# Editing a minibinder against a bacterial DNA cytosine methyltransferase

The target is a bacterial DNA cytosine methyltransferase.

Target sequence: MQDANYKMMKTNKQLIGIDLFAGAGGLSLGAEMAGISMRYAVEADAYAAASYKRNFKNATVFCEDIRKLSADKLNTQPVFIIMGGPPCQGFSLSNTKTRDMSNPNNRMFEEFLRFVDKIAPTWFVFENVYG

Starting binder sequence: MEMFLIVGGRKLDDEEDDEEVEYEIPTINVKAADINLEKLEKEAEKVRKMIEEREDKALKKFVDFILDKMKKALEEAQS

A model of the two together, with the target as the first chain:
């Protein structure tokens, strides 16, 4: 009795990562260096998605618009982290200085949170380092 | 220049409350008008403390990677 449940809890626990704005994988590379195993990536640009796939051979890459991707398409195994750094094509937090989530640049964060809500990862990271 | 980092961590639950998933969300915002390495380090310390309380070494390494990128980008903007 305890063996089946114990084995499920003791199964090799990979730290599974998902990158929702993957680009060529700069953020995911940092995650892999930290010991996180990138399992899924979403990137709409075909060149960037191809680059990501070459560099992260164990990941399934969805080359499509995140707004059209159902969170149910991602693996249901426990996820350690969901991450994303949206493209900075004119992106600015100046319109969100008081946590205003209604501006157009916050729509990518809303899409990101849709996946967080569905998958319930242990952690999430949403960032933009290059303005 | 505007940079941001939002880190959300599922709240640590005892066995008494597991019906709803809640997140703690420390946030770093760095604006061009507020470019300041000291301010960045102060905000980064808040995020680092949350992570250290959870003892998630992989997350700590990953977030340190991002914070280092933010620091380098800020230094380039100031030089």
């Amino acid at each position: 009795m305890q063996d089946a449940n114990y084995k499920m809890m003791k199964t090799n626990k990979q730290l599974i990562g998902i990158d929702l704005f993957a680009g060529a994988g700069g953020l995911s590379l940092g995650a892999e260096m930290a010991g996180i195993s990138m399992r899924y990536a979403v990137e709409a640009d075909a060149y960037a998605a191809a680059s990501y796939k070459r560099n992260f051979k164990n990941a399934t890459v969805f080359c499509e618009d995140i707004r059209k991707l159902s969170a149910d398409k991602l693996n249901t195994q426990p996820v350690f982290i969901i991450m994303g750094g949206p493209p900075c094509q004119g992106f600015s937090l100046s319109n969100t200085k008081t946590r205003d989530m209604s501006n157009p640049n916050n729509r990518m964060f809303e899409e990101f949170l849709r996946f967080v809500d569905k998958i319930a990862p242990t952690w999430f990271v949403f960032e933009n380092v290059y303005g | 220049m505007e940079m941001f980092l939002i880190v959300g961590g599922r709240k640590l639950d005892d066995e008494e409350d597991d019906e709803e998933v809640e997140y703690e969300i420390p946030t770093i915002n760095v604006k061009a008008a507020d470019i300041n390495l000291e301010k960045l380090e102060k905000e980064a310390e808040k995020v680092r403390k949350m992570i250290e309380e959870r003892e998630d070494k992989a997350l700590k390494k990953f977030v340190d990677f991002i914070l280092d990128k933010m620091k380098k980008a800020l230094e380039e903007a100031q030089s």

All structures and binding effects described here are computed predictions, not experimental findings.

## Variant 1: I66F

I66F is predicted to destabilize the complex severely. In the binder's second helix, Ile66 rests against target Leu27 and Glu127. Phenylalanine reaches the same pair, but binder Phe62 loses target Leu27 and binder Met70 loses target Val129. The ring may be too bulky to fit without displacing its neighbours, and the starting design remains the incumbent.

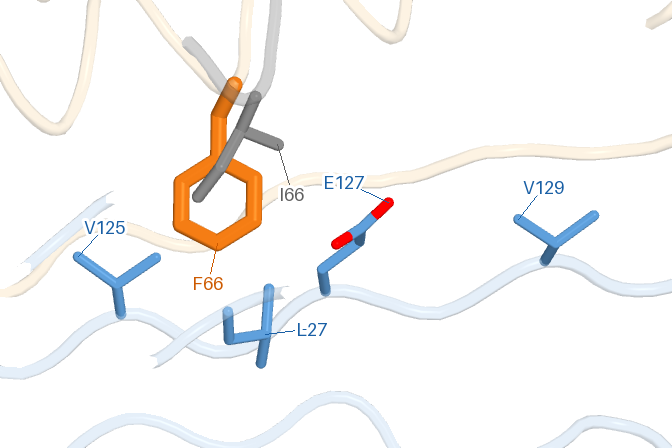
I66F near target Leu27, Val125, Glu127 and Val129, with the old side chain gray, the new one orange and target residues blue. Throughout, dashed lines are the polar contacts of just the one model drawn; a bond that most other predictions lack is treated as absent in the text.

## Variant 2: K61I and F65M

Together, K61I and F65M come out ahead in the prediction. Both sit in the second helix. Isoleucine keeps the lysine's contact with target Ala34, while methionine keeps the phenylalanine's contact with target Gly30 and adds Met33. Uncharged and flexible side chains plausibly suit this nonpolar helical surface, though neither edit can be credited alone. Both are carried forward.

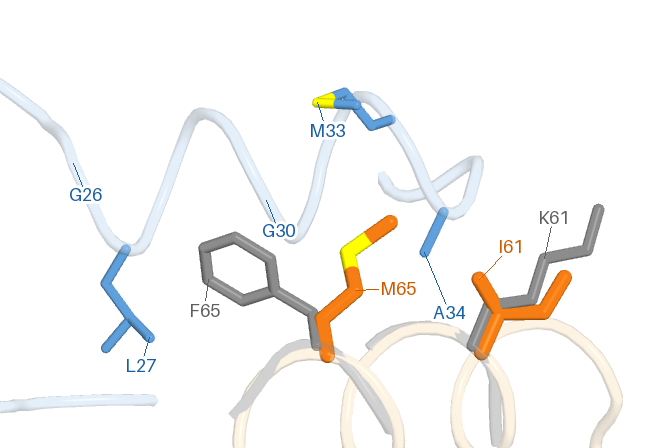
K61I and F65M beside target Gly30, Met33 and Ala34.

## Variant 3: E2Y, V7E and A58V

Combining E2Y, V7E and A58V brings a large predicted loss, and no reliable bound structure emerges. In the incumbent's first strand, Glu2 makes a backbone hydrogen bond with target Tyr130, and Val7 lies against target Trp123 and Val125. Ala58, in the second helix, only grazes the target. Burying a charge at position 7 is a plausible cause, but there are no trustworthy new contacts to check. All three edits are dropped.

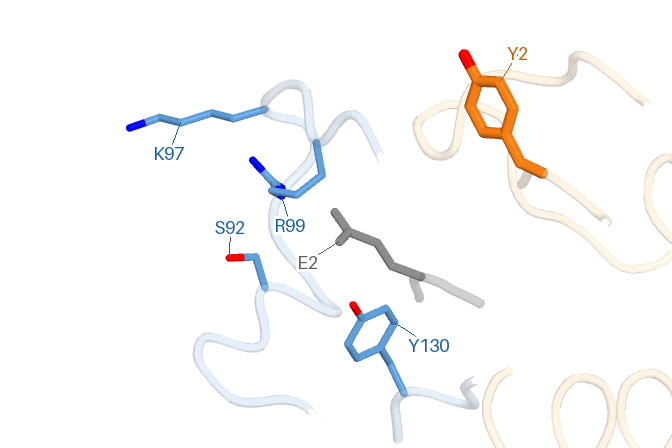
E2Y, laid onto the earlier design's pose, near target Ser92, Lys97, Arg99 and Tyr130.

## Variant 4: A58T

A58T alone is predicted to stabilize the complex. Where alanine only brushes target Leu15, Ala34 and Ile36, threonine sits firmly against Leu15, Ile36 and Phe80. The slightly larger, branched side chain probably fills space that alanine leaves empty. This variant becomes the incumbent.

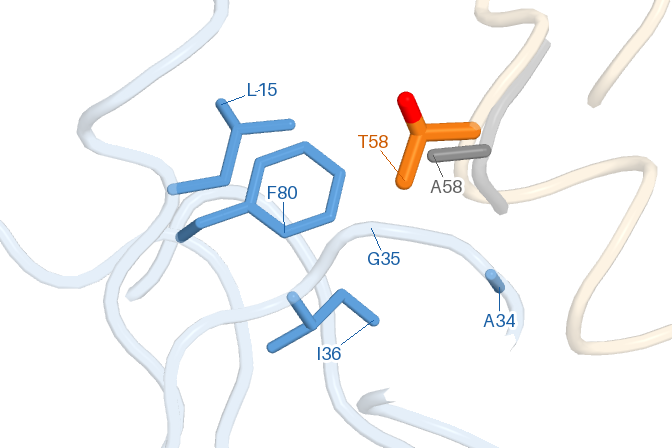
A58T among target Leu15, Ile36 and Phe80.

## Variant 5: G9D and D56Q

The pairing of G9D and D56Q comes out behind in the prediction. In the first strand, aspartate gains a contact with target Trp123, which glycine hardly reaches. However, Asp56, in the loop before the second helix, lies against target Phe80 and Trp123 and hydrogen-bonds to the latter, whereas glutamine retains only Phe80. The missing bond may explain the loss, though replacing a flexible glycine could also contribute. Neither edit is kept.

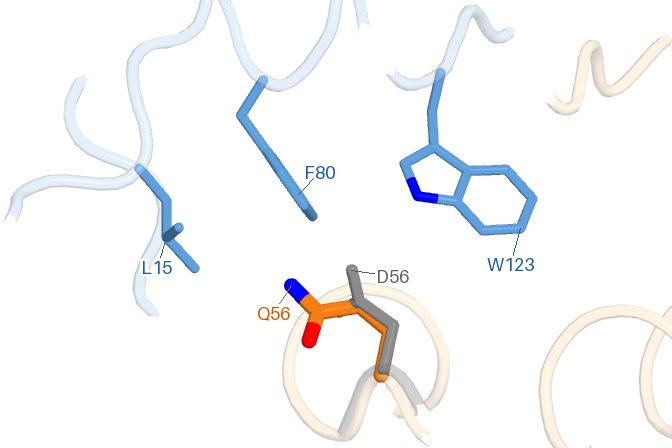
D56Q beside target Phe80 and Trp123.

## Variant 6: L5M

L5M is predicted to be tolerated, with essentially no change. Leu5, in the first strand, skims target Val125, Phe126 and Glu127, and methionine settles more closely against Val125 and Glu127. The added contact brings no evident benefit, so leucine stays.

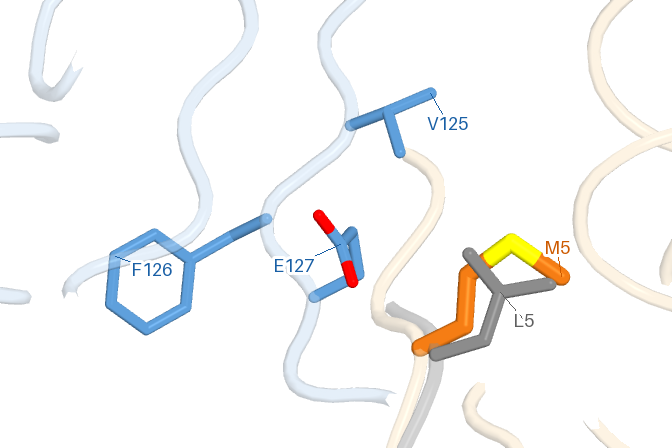
L5M alongside target Val125, Phe126 and Glu127.

## Variant 7: F4L and N29H

Making F4L and N29H together is predicted to be damaging. Phe4, in the first strand, touches target Phe91, Leu93, Phe126, Glu127 and Asn128. Leucine keeps only the Phe126 contact and the backbone pairing with Asn128. In the third strand, histidine gives up the contact that Asn29 makes with target Leu93. Both edits thin the interface around Leu93, but their shares of the loss cannot be separated. The incumbent stands.

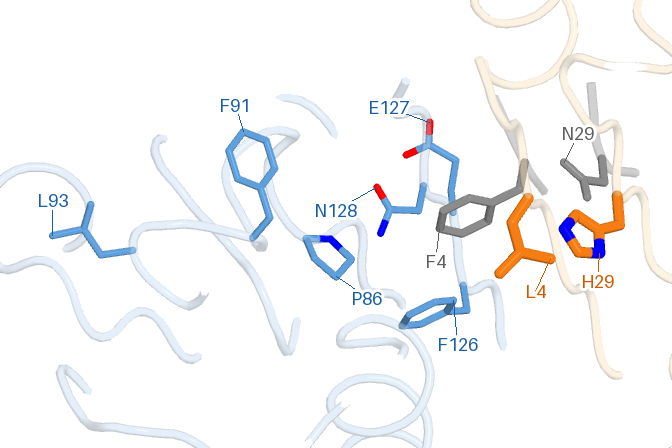
F4L and N29H near target Phe91, Leu93, Phe126 and Asn128.

## Variant 8: L5F and I25V

L5F with I25V gives a predicted loss. The new ring at position 5 presses against target Val125 and Glu127, while neighbouring binder Phe4 loses its packing with target Phe91, Glu127 and Asn128. At loop position 25, valine still reaches target Phe124, as isoleucine does. The ring may disturb the strand, or the shorter valine may cover Phe124 less well. Both edits are discarded.

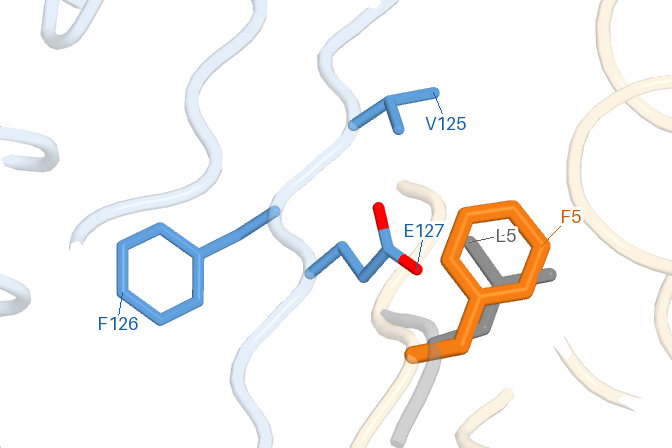
L5F against target Val125, Phe126 and Glu127.

## Variant 9: I6Y and I66Y

With I6Y and I66Y, the variant falls far behind in the prediction. Tyr6, in the first strand, preserves the isoleucine's contacts with target Phe109 and Phe126 but loses Leu93. Tyr66 keeps target Leu27 and trades Val129 and Tyr130 for Glu127, to which it hydrogen-bonds. Binder Phe4 also sheds contacts. As in variant 1, an aromatic ring at position 66 may crowd the interface, although Tyr6 could share the blame. Both isoleucines are retained.

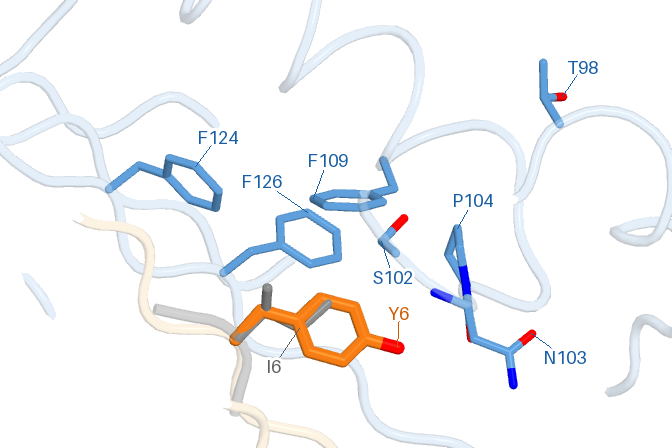
I6Y near target Phe109, Phe124 and Phe126.

## Variant 10: M3H

M3H on its own is predicted to be highly damaging. Met3, in the first strand, only grazes target Asn128 in the incumbent. Histidine hydrogen-bonds to target Glu127 and touches Val129, but binder Phe4 loses target Phe126 and Glu127, and binder Asn29 loses target Leu93. Accommodating the polar ring may pull the strand out of place, costing more than the new bond returns. Methionine stays.

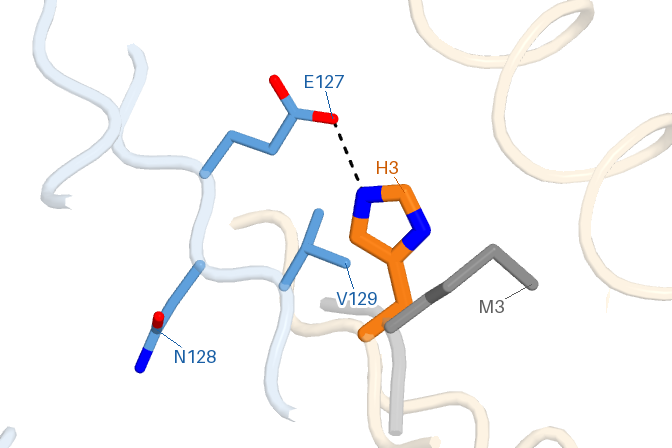
M3H beside target Glu127, Asn128 and Val129.

## Variant 11: D56G, M65R and I66M

The combination of D56G, M65R and I66M is predicted to destabilize the complex greatly. Glycine forfeits the aspartate's contacts with target Phe80 and Trp123, including the hydrogen bond. Arginine keeps target Met33 but loses Gly30 and Ala34, and brings a charge to a nonpolar patch. Met66 holds target Leu27 while exchanging Val129 and Tyr130 for Val125 and Glu127. Any of these could hurt, and none is adopted.

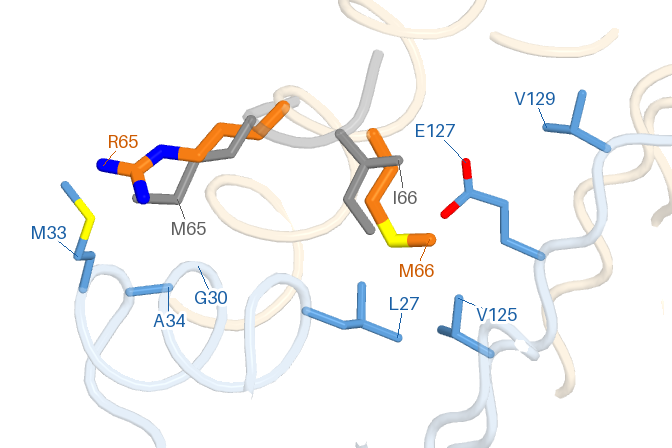
M65R and I66M near target Leu27, Gly30, Met33 and Glu127.

## Variant 12: I6L and L59F

A predicted loss follows from I6L and L59F. Leu6 keeps target Phe109 and Phe126 and swaps Leu93 for Phe91. In the second helix, Leu59 touches only target Trp123, whereas phenylalanine also reaches Phe80, Ile81 and Val125. Binder Val7 meanwhile loses target Val125, so the ring may intrude on the strand. Leucine also generally suits strands less well than isoleucine. The incumbent is unchanged.

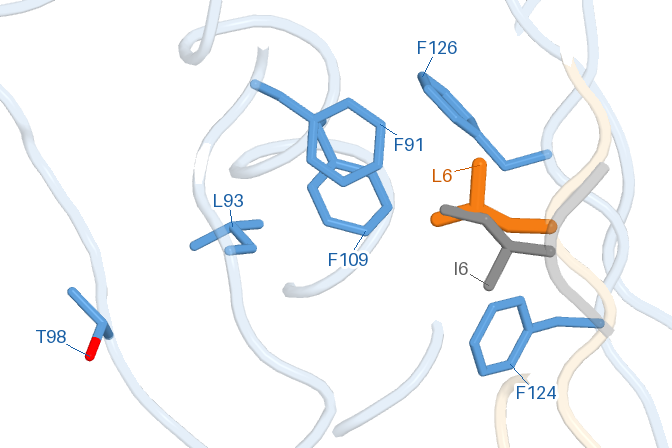
I6L among target Phe91, Leu93, Phe109 and Phe126.

## Variant 13: F4L, V30I and L59A

As a set, F4L, V30I and L59A are predicted to be advantageous. Leu4 again keeps just target Phe126 and the backbone pairing with Asn128. Position 30, in the third strand, has no lasting target contact before or after, and Ala59 still touches target Trp123. Elsewhere, binder Met1, Glu2 and Leu5 pick up target Val129, Tyr130 and Glu127, respectively.

The contacts do not clearly explain the gain. Since F4L also appears in the losing variant 7, its effect seems to depend on, or be outweighed by, the edits accompanying it. All three edits enter the incumbent.

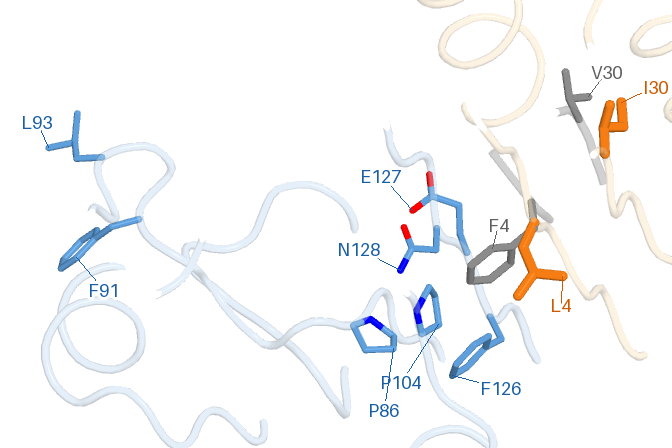
F4L and V30I, with target Phe91, Leu93, Phe126 and Asn128.

## Variant 14: T58V and A59M

T58V and A59M leave the predicted stability about level. Valine keeps the threonine's contacts with target Leu15, Ile36 and Phe80 and adds Ala34. Methionine extends beyond target Trp123 to Phe80 and Ile81. Valine and threonine have similar shapes, so shape probably matters more than the hydroxyl at position 58. This also makes A58V an unlikely cause of the loss in variant 3. Neither edit is taken up.

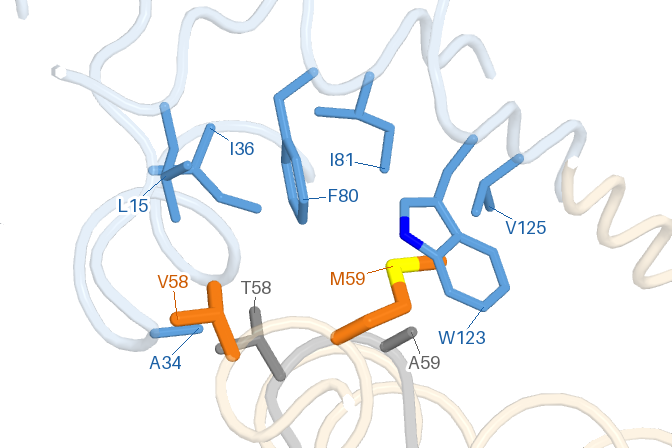
T58V and A59M near target Leu15, Ile36, Phe80 and Trp123.

## Variant 15: A33E, R54H and M65F

A33E, R54H and M65F are jointly predicted to be tolerated, without gain. Loop position 33 makes no steady target contact with either side chain. In the first helix, histidine lies against target Trp123, as arginine does. Phe65 keeps target Gly30 but loses Met33 and Ala34. That this reversion carries no net cost hints that K61I matters in variant 2, though the other edits could mask an effect. The incumbent holds.

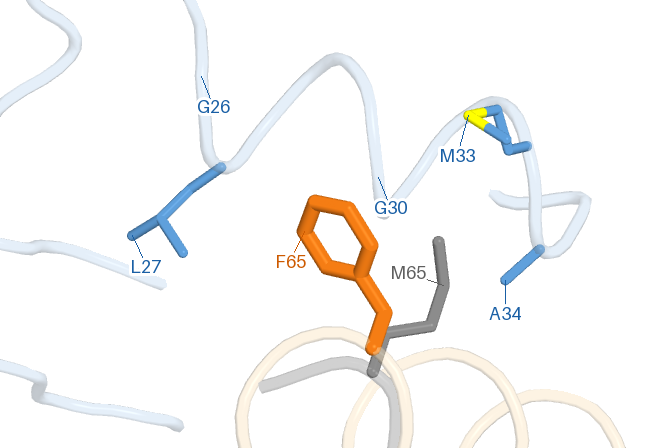
M65F beside target Gly30, Met33 and Ala34.

## Variant 16: I51V

I51V makes no appreciable difference to the prediction. Both side chains contact target Trp123 from the first helix, suggesting that the extra carbon of isoleucine is dispensable. The edit is not carried forward.

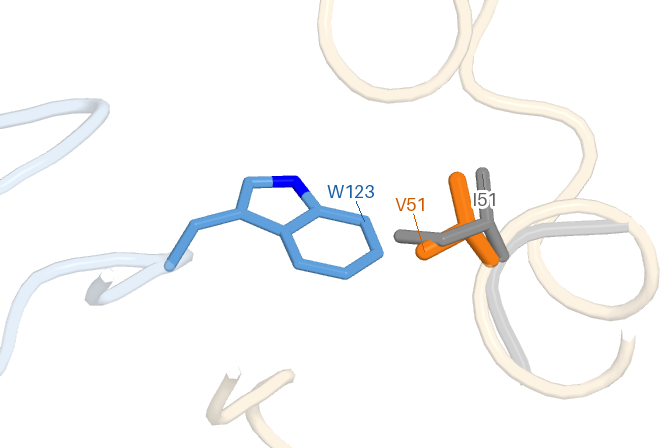
I51V next to target Trp123.

## The final design

The best design overall is variant 13, which carries F4L, V30I, A58T, L59A, K61I and F65M. It comes out far ahead of the starting design in the prediction, with a confidently modelled interface.

Final binder sequence: MEMLLIVGGRKLDDEEDDEEVEYEIPTINIKAADINLEKLEKEAEKVRKMIEEREDKTAKIFVDMILDKMKKALEEAQS

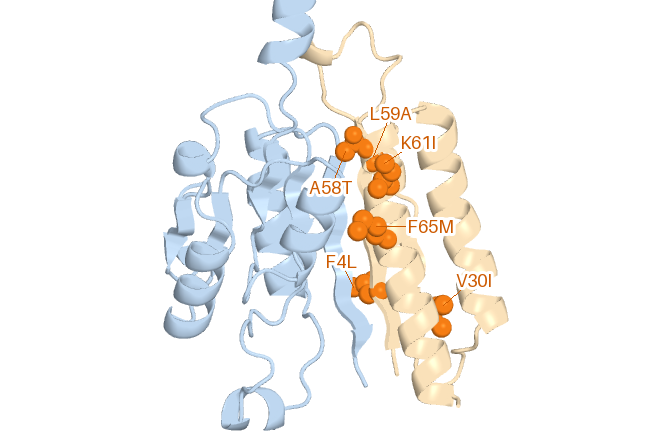
The final complex, with the target pale blue, the binder pale orange and side chains that differ from the start as orange spheres.

## What this target wants from a binder

The predictions favor a binder strand that pairs with the target's backbone, with binder Glu2, Leu4, Ile6, Gly8 and Arg10 meeting target Tyr130, Asn128, Phe126, Phe124 and Thr122, respectively. The preferred designs keep nonpolar side chains at binder positions 3 to 7, notably Met3, Ile6 and Val7. Binder Tyr23 and Ile25 cover target Phe124.

Target Trp123 is enclosed by binder Met50, Ile51, Arg54, Asp56 and Ala59. The short, hydrogen-bonding Asp56 appears worth keeping, while positions 51, 54 and 59 accept some variation.

Along the second helix, the predictions favor a small branched residue at 58, isoleucine at 61 and 66, and methionine or phenylalanine at 65. Binder Phe62, never edited, spans a broad nonpolar patch from target Leu27 to Met83.

The clearest things to avoid are histidine at binder position 3 and an aromatic ring at 66. Charges at 7 or 65 and rings at 5, 6 or 59 are also suspect, though seen only alongside other edits. Added contacts or hydrogen bonds often bring no predicted gain here, especially when neighbouring residues lose theirs.